# Side-chain preferences of a minibinder against a bacterial DUF4268 domain-containing protein

Sequence of the target, a bacterial DUF4268 domain-containing protein: MYSKAEAKKLREDFWISFGKSFPRKWTLYNTKIKDFSFKFSFDTRKARVLLAVEDPDETTRSLYYNKLLSLKTLLQEEYLPDLVFEEHFLLDNGKEISCVYVELPNVTIHNKATWQSAMEFLYQSMLQFEAFWAEYKDIIQEEK

Sequence of the starting 71-residue minibinder: QEEDDEIGEVNPAVVERKIETGDLEGLAAYLARKLGFDPSLTVREAIEDALDNAEEQGEDELIFMLAAVLQ

A model of the two together, with the target as the first chain:
């Protein structure tokens, strides 16, 4: 059990260590699409890498989600076999987004023994998302 | 009484763009404005305080980006 201050330090230590271990430039929010981003996530139960569609306008959100969905077979066969597609994903604050993600369960930011597995998962999964983006971004960025 | 122009959530896309272009002074000013920091903070102080805020809020992407800047 960690104090609030100890838990905060663990989160800092993890992300500093991750950045030092894998010193590369990630796309993240630089997709040229509003509210469309690649994200890392690591909490007390799991790690995830996500491509999130967060535009509050449901029509716009559906447009981009459906572009990703049309590429589902490609994404799962060529890049991320375990990719999950969620058209209606509820964030903790009650906001609804669409996203596609991969997850590594049973790792925790509070247990350093799981950090190596989490880092490797986050790095390798984002590399595959980046490879997908490099190949297909022009199609996804097109307004339709 | 609330402030007229609400102190608000940090937009990670803005943070990333300023990091990408090397505009660390603009980043510090943006963070100080959004989070209500003392405008006289140095660039490093503003980023450190914003990192503390992101950690309090559990905002993993902001923690990652801001921690990387302080390397």
């Amino acid at each position: 059990m960690y104090s609030k201050a100890e838990a905060k330090k663990l989160r800092e230590d993890f992300w500093i260590s991750f950045g030092k271990s894998f010193p590369r430039k990630w796309t993240l929010y630089n997709t040229k699409i509003k509210d469309f981003s690649f994200k890392f996530s690591f909490d007390t139960r799991k790690a995830r890498v996500l491509l999130a569609v967060e535009d509050p306008d449901e029509t716009t959100r559906s447009l981009y989600y459906n572009k990703l969905l049309s590429l589902k077979t490609l994404l799962q066969e060529e890049y991320l076999p375990d990719l999950v597609f969620e058209e209606h994903f509820l964030l903790d604050n009650g906001k609804e987004i669409s996203c596609v993600y991969v997850e590594l369960p049973n790792v925790t930011i509070h247990n350093k023994a799981t950090w190596q597995s989490a880092m490797e998962f986050l790095y390798q999964s984002m590399l595959q998302f980046e490879a997908f983006w490099a190949e297909y971004k022009d199609i996804i960025q097109e307004e339709k | 009484q609330e402030e007229d122009d609400e102190i608000g959530e940090v937009n990670p896309a803005v943070v990333e763009r300023k990091i990408e272009t090397g505009d660390l002074e603009g980043l510090a000013a943006y963070l100080a404005r959004k989070l209500g920091f003392d405008p006289s903070l140095t660039v490093r102080e503003a980023i450190e305080d914003a990192l503390d805020n992101a950690e309090e809020q559990g905002e993993d992407e902001l923690i990652f980006m801001l921690a990387a800047v302080l390397q």

The site on the target includes a helical stretch that runs from the charged K4, K8, R11 and E12, through the hydrophobic W15, I16 and F18, to G19 and K20. A loop from K25 to N30 and a strand from F38 to F42 complete it. The binder sets helix 1 against the loop, helix 3 against the charged patch, and helix 4 across the hydrophobic residues and the strand.

All structures here, and all judgements of whether a mutation strengthens, weakens or maintains binding, are computed rather than measured. Each candidate carries one binder mutation and is compared with the parent sequence, the best design up to that point.

## 1. D to E at position 52

Mutating D to E at position 52 is predicted to be neutral, and the parent sequence stands. The binder's D52 rests against target K8 and forms a salt bridge with it, but lies near the like-charged E12. The longer glutamate keeps the bridge while shedding both the packing and that proximity, changes that may offset each other.

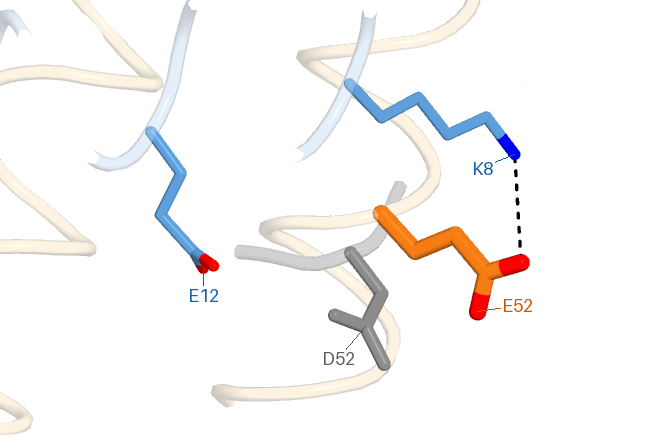
D to E at binder position 52, with the old side chain in gray, the new one in orange, and target K8 and E12 in blue. These views use one predicted model apiece and draw its polar contacts as dashes; the text counts only contacts that most of the models share.

## 2. L to M at position 31

Predicted binding is essentially unchanged by L to M at position 31, which is not kept. This helix 2 position makes no persistent contact with the target as either residue. Elsewhere, binder A13 loses contact with target Y29 at no evident cost.

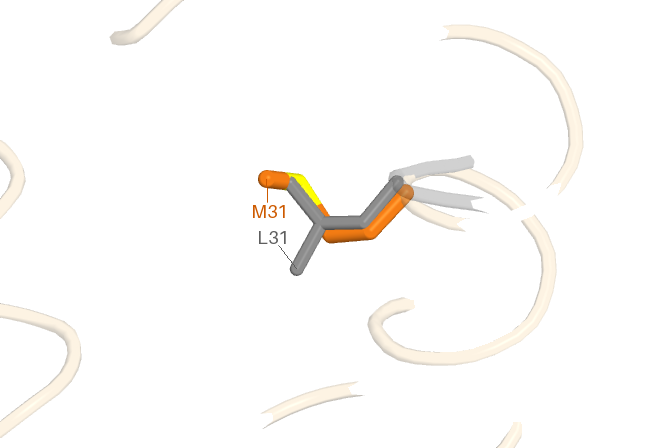
L to M at binder position 31, with no target residue near enough to be drawn.

## 3. E to F at position 61

With E to F at position 61, the modelled interface deteriorates sharply, and the candidate is discarded. E61, on binder helix 4, lies against target Y29 and K39. The mutant cannot be placed reliably on the target, so its contacts are unknown, but a bulky, nonpolar ring plausibly fits poorly between loop and strand.

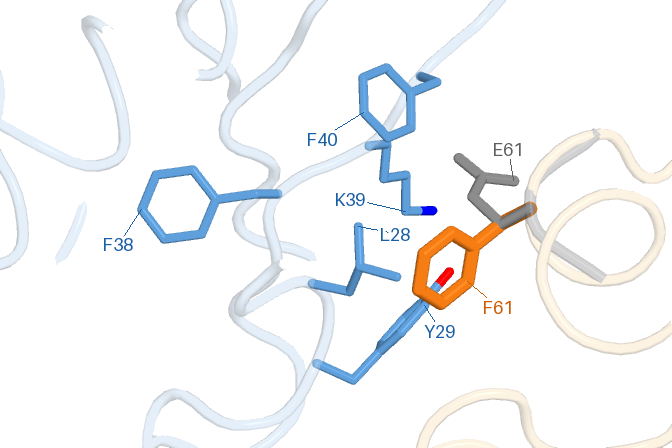
E to F at binder position 61, overlaid on the parent's pose, with target L28, Y29, F38, K39 and F40.

## 4. E to Q at position 55

The mutation E to Q at position 55 leaves predicted affinity about level and is not adopted. On binder helix 3, E55 touches target K8 and E12, bringing negative charges together. Glutamine instead hydrogen bonds to E12 and lies along K8 and R11, while binder Q71 loses contact with target K20. Relieving the apparent repulsion brings no net gain here.

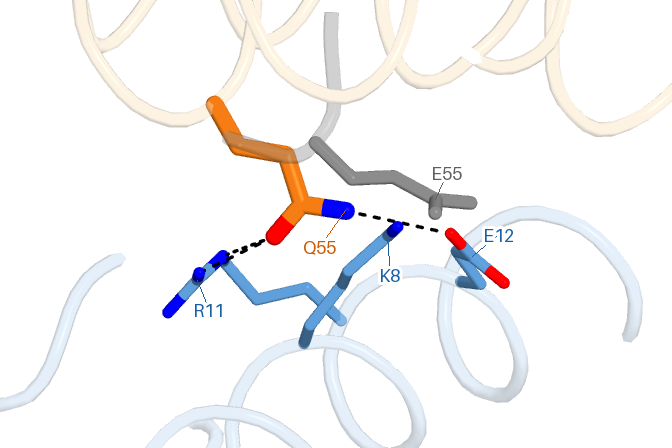
E to Q at binder position 55, with target K8, R11 and E12.

## 5. A to M at position 13

The candidate with A to M at position 13 is expected to be a weaker binder and is set aside. The small A13 on binder helix 1 sits against target Y29, whereas the methionine variant has no dependable bound arrangement. A longer side chain may prevent the helix from approaching the loop closely.

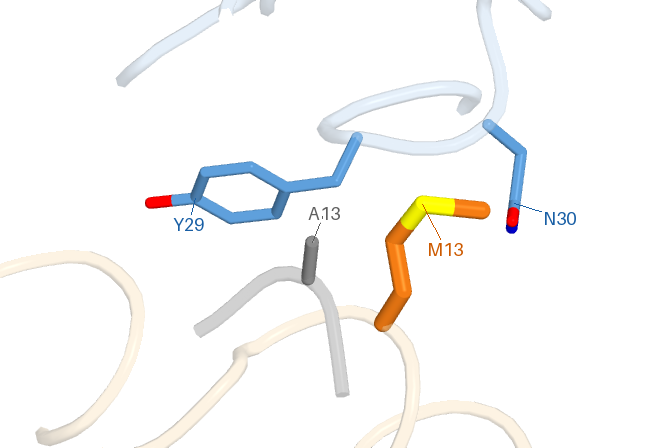
A to M at binder position 13, with target Y29 and N30.

## 6. E to M at position 55

Changing E to M at position 55 is predicted to be neutral, so the parent sequence remains. Methionine touches target K8 and E12 as glutamate does, without the like charge. Again, removing that charge seems insufficient by itself.

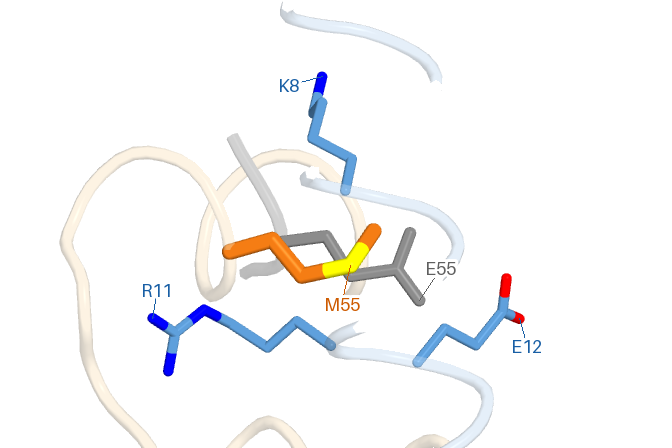
E to M at binder position 55, beside target K8, R11 and E12.

## 7. F to M at position 64

Predicted binding holds steady with F to M at position 64, and phenylalanine stays. From binder helix 4, F64 reaches target W15, F18, W26, L28 and F40. Methionine retains W15, F18 and F40, suggesting that a long, flexible hydrophobic chain fills enough of this largely aromatic patch.

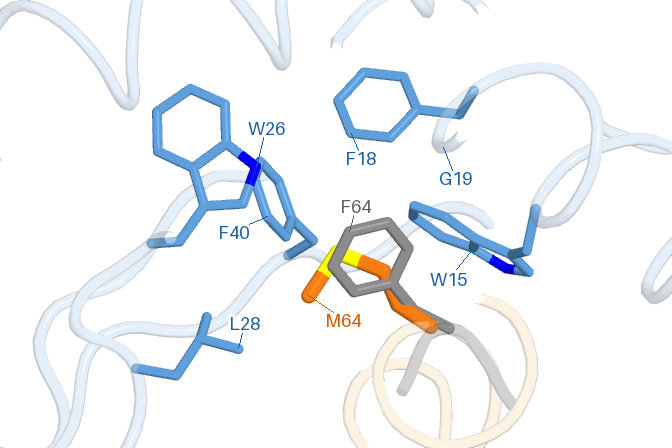
F to M at binder position 64, with target W15, F18, G19, W26, L28 and F40.

## 8. F to V at position 64

The mutation F to V at position 64 is predicted to be strongly deleterious and is rejected. No trustworthy complex emerges from which to read new contacts. Valine is hydrophobic but short and branched near the backbone, so it probably cannot reach the target aromatics that phenylalanine and methionine both touch.

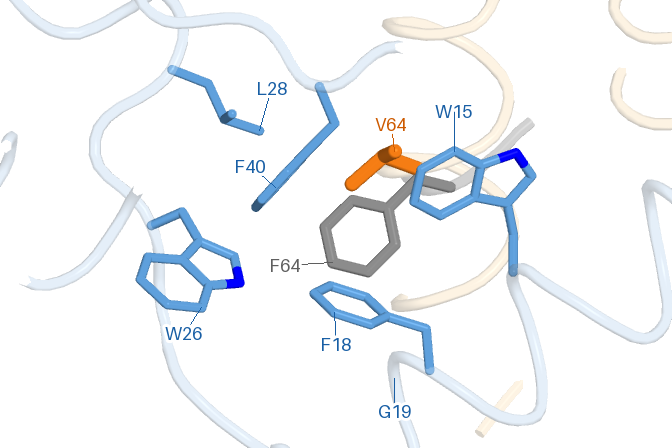
F to V at binder position 64, with target W15, F18, G19, W26, L28 and F40.

## 9. E to L at position 55

With E to L at position 55, predicted affinity is much higher, and this candidate becomes the parent sequence. Leucine keeps the contacts with target K8 and E12, adds R11 and removes the like charge. Binder D60 also gains a hydrogen bond to target W15, while binder D52 stops packing against target K8.

Glutamine and methionine remove the charge too, so shape probably matters. Leucine may fit especially well against the hydrocarbon stems of these charged target residues.

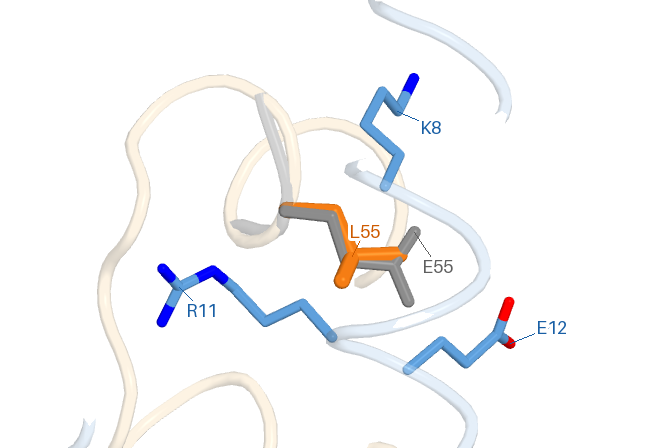
E to L at binder position 55, with target K8, R11 and E12.

## 10. E to R at position 56

Mutating E to R at position 56 makes predicted binding weaker, so glutamate is retained. In the parent sequence, E56 on helix 3 forms salt bridges with target K4 and K8. Arginine finds no lasting partner and is probably repelled by those lysines. A new contact between binder E16 and target L28 does not compensate.

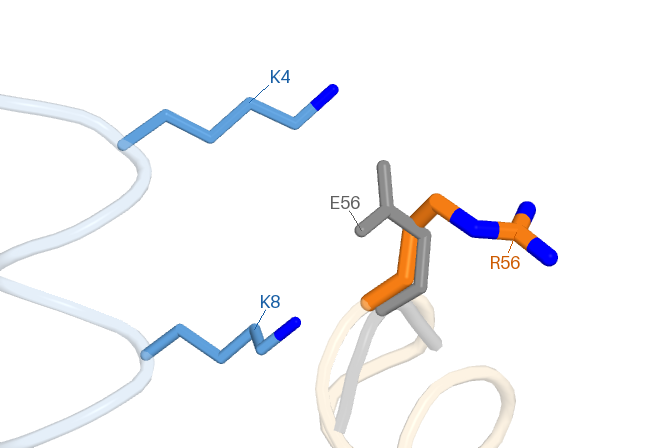
E to R at binder position 56, with target K4 and K8.

## 11. D to W at position 52

The candidate carrying D to W at position 52 is expected to be a far weaker binder and is dropped. Tryptophan leans against target K8 but cannot reproduce aspartate's salt bridge. Since glutamate is tolerated, the likely cause is lost charge, added bulk, or both.

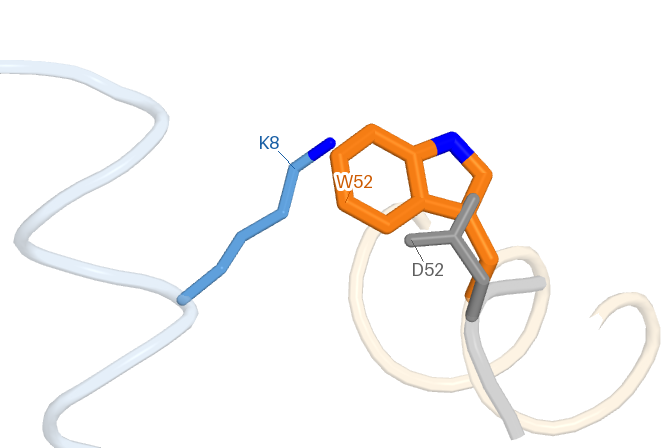
D to W at binder position 52, with target K8.

## 12. G to E at position 58

Changing G to E at position 58 is predicted to be beneficial, and E58 joins L55 in the parent sequence. Glycine in this binder loop has no regular contact with the target. Glutamate lies along target R11 and forms a salt bridge with it, which probably explains the gain.

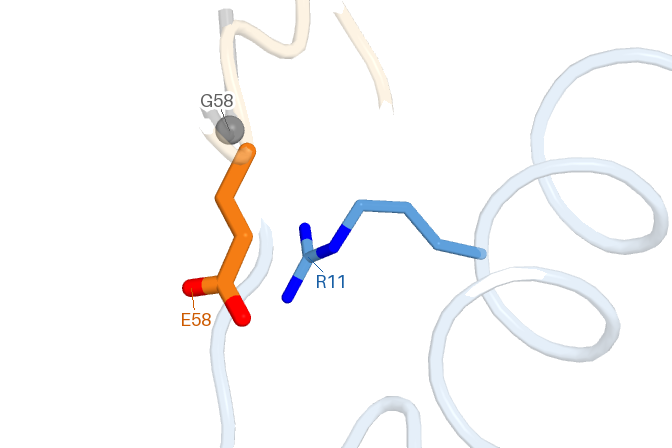
G to E at binder position 58, with target R11.

## 13. E to N at position 56

Predicted affinity is about the same after E to N at position 56, which is not carried forward. Asparagine gives up the contact with target K4 and the salt bridges to K4 and K8, but touches and hydrogen bonds to K8. The bridges thus appear replaceable, suggesting that arginine's penalty owes more to its positive charge.

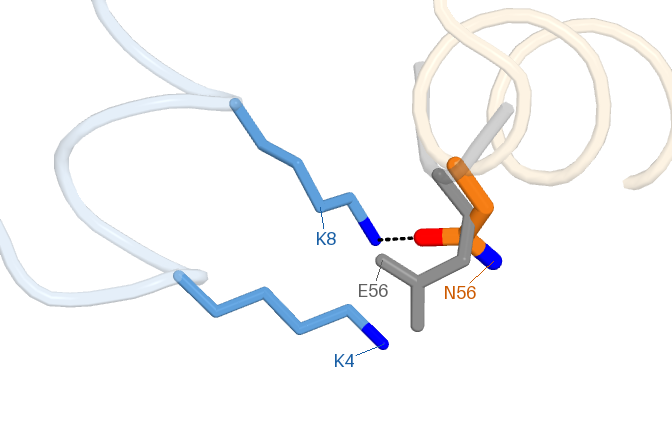
E to N at binder position 56, with target K4 and K8.

## 14. F to M at position 64, alongside L55 and E58

In the current parent sequence, F to M at position 64 is again predicted to be neutral and is not kept. Methionine preserves contact with target W15 and F18 and trades W26 for F40, while binder Q71 parts from target K20. Either side chain seems to cover the patch adequately.

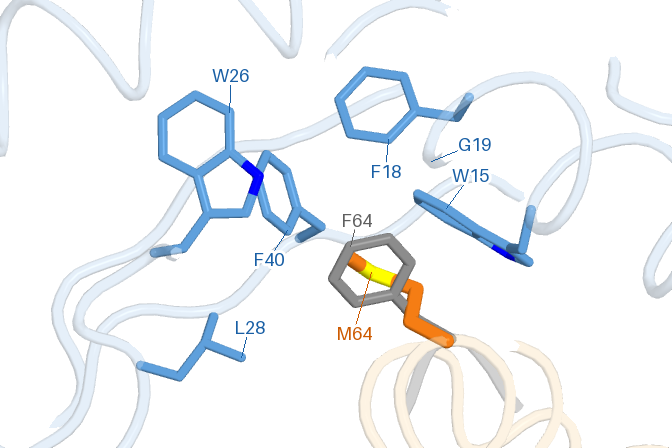
F to M at binder position 64, among target W15, F18, G19, W26, L28 and F40.

## 15. E to N at position 61

With E to N at position 61, the modelled interface improves, and the mutation enters the parent sequence. Like glutamate, asparagine hydrogen bonds to target Y29 and rests against Y29 and K39, but it adds hydrogen bonds to the backbone of F38 and F40. Its short amide can both donate and accept, which probably suits the strand's exposed backbone groups. Binder M65 also gains contact with target Y29, and binder Q71 loses target K20.

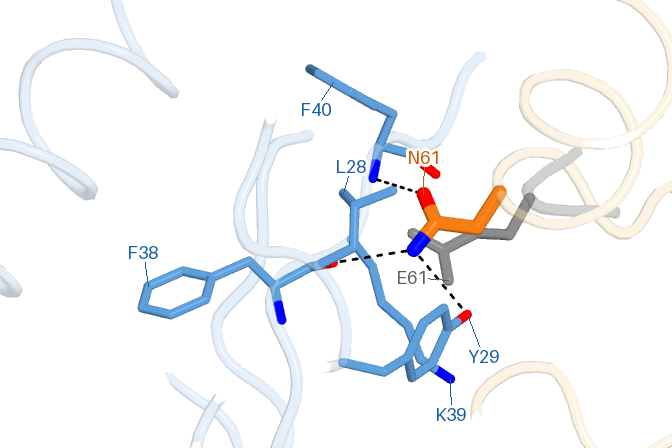
E to N at binder position 61, with target L28, Y29, F38, K39 and F40.

## 16. N to W at position 61

The mutation N to W at position 61 gives much lower predicted affinity, so asparagine stays. Tryptophan merely rests against target Y29, losing K39 and all of asparagine's hydrogen bonds. Binder A13 also leaves target Y29, although binder Q71 regains target K20. As with phenylalanine, a large ring appears ill suited to this polar niche.

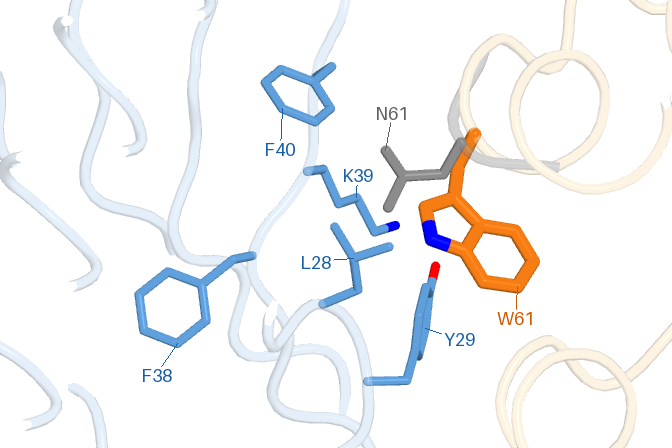
N to W at binder position 61, with target L28, Y29, F38, K39 and F40.

## The resulting design and the target's preferences

The best design overall combines E to L at position 55, G to E at position 58 and E to N at position 61. Its interface is modelled with confidence, and its predicted binding is far stronger than that of the starting design.

Final sequence: QEEDDEIGEVNPAVVERKIETGDLEGLAAYLARKLGFDPSLTVREAIEDALDNALEQEEDNLIFMLAAVLQ

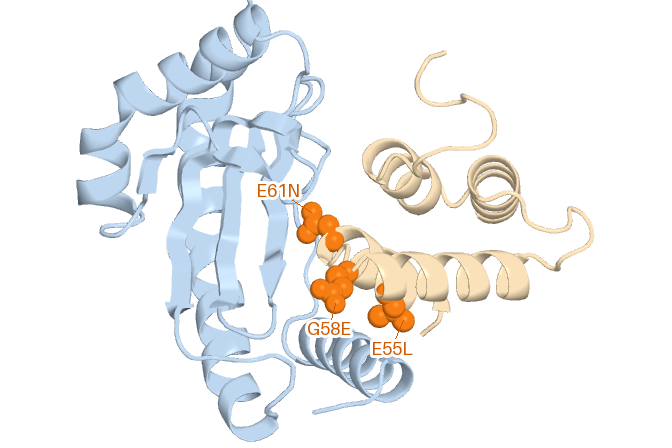
The final complex, with the target in pale blue, the binder in pale orange, and side chains that differ from the start as orange spheres.

Against the target's charged patch, the predictions favor leucine at binder position 55, flanked by acidic residues at 52 and 58 that pair with target K8 and R11. Position 56 accepts glutamate or asparagine. On helix 4, they favor asparagine at 61 to hydrogen bond with the target strand, and phenylalanine or methionine at 64 to reach target W15 and F18. On helix 1, alanine at 13 suits the approach to target Y29. Binder E16, E20 and D60 also make polar contacts in the model, but their importance is untested.

The predictions disfavor large aromatics at binder positions 52 and 61, arginine at 56, a side chain as long as methionine at 13, and one as short as valine at 64.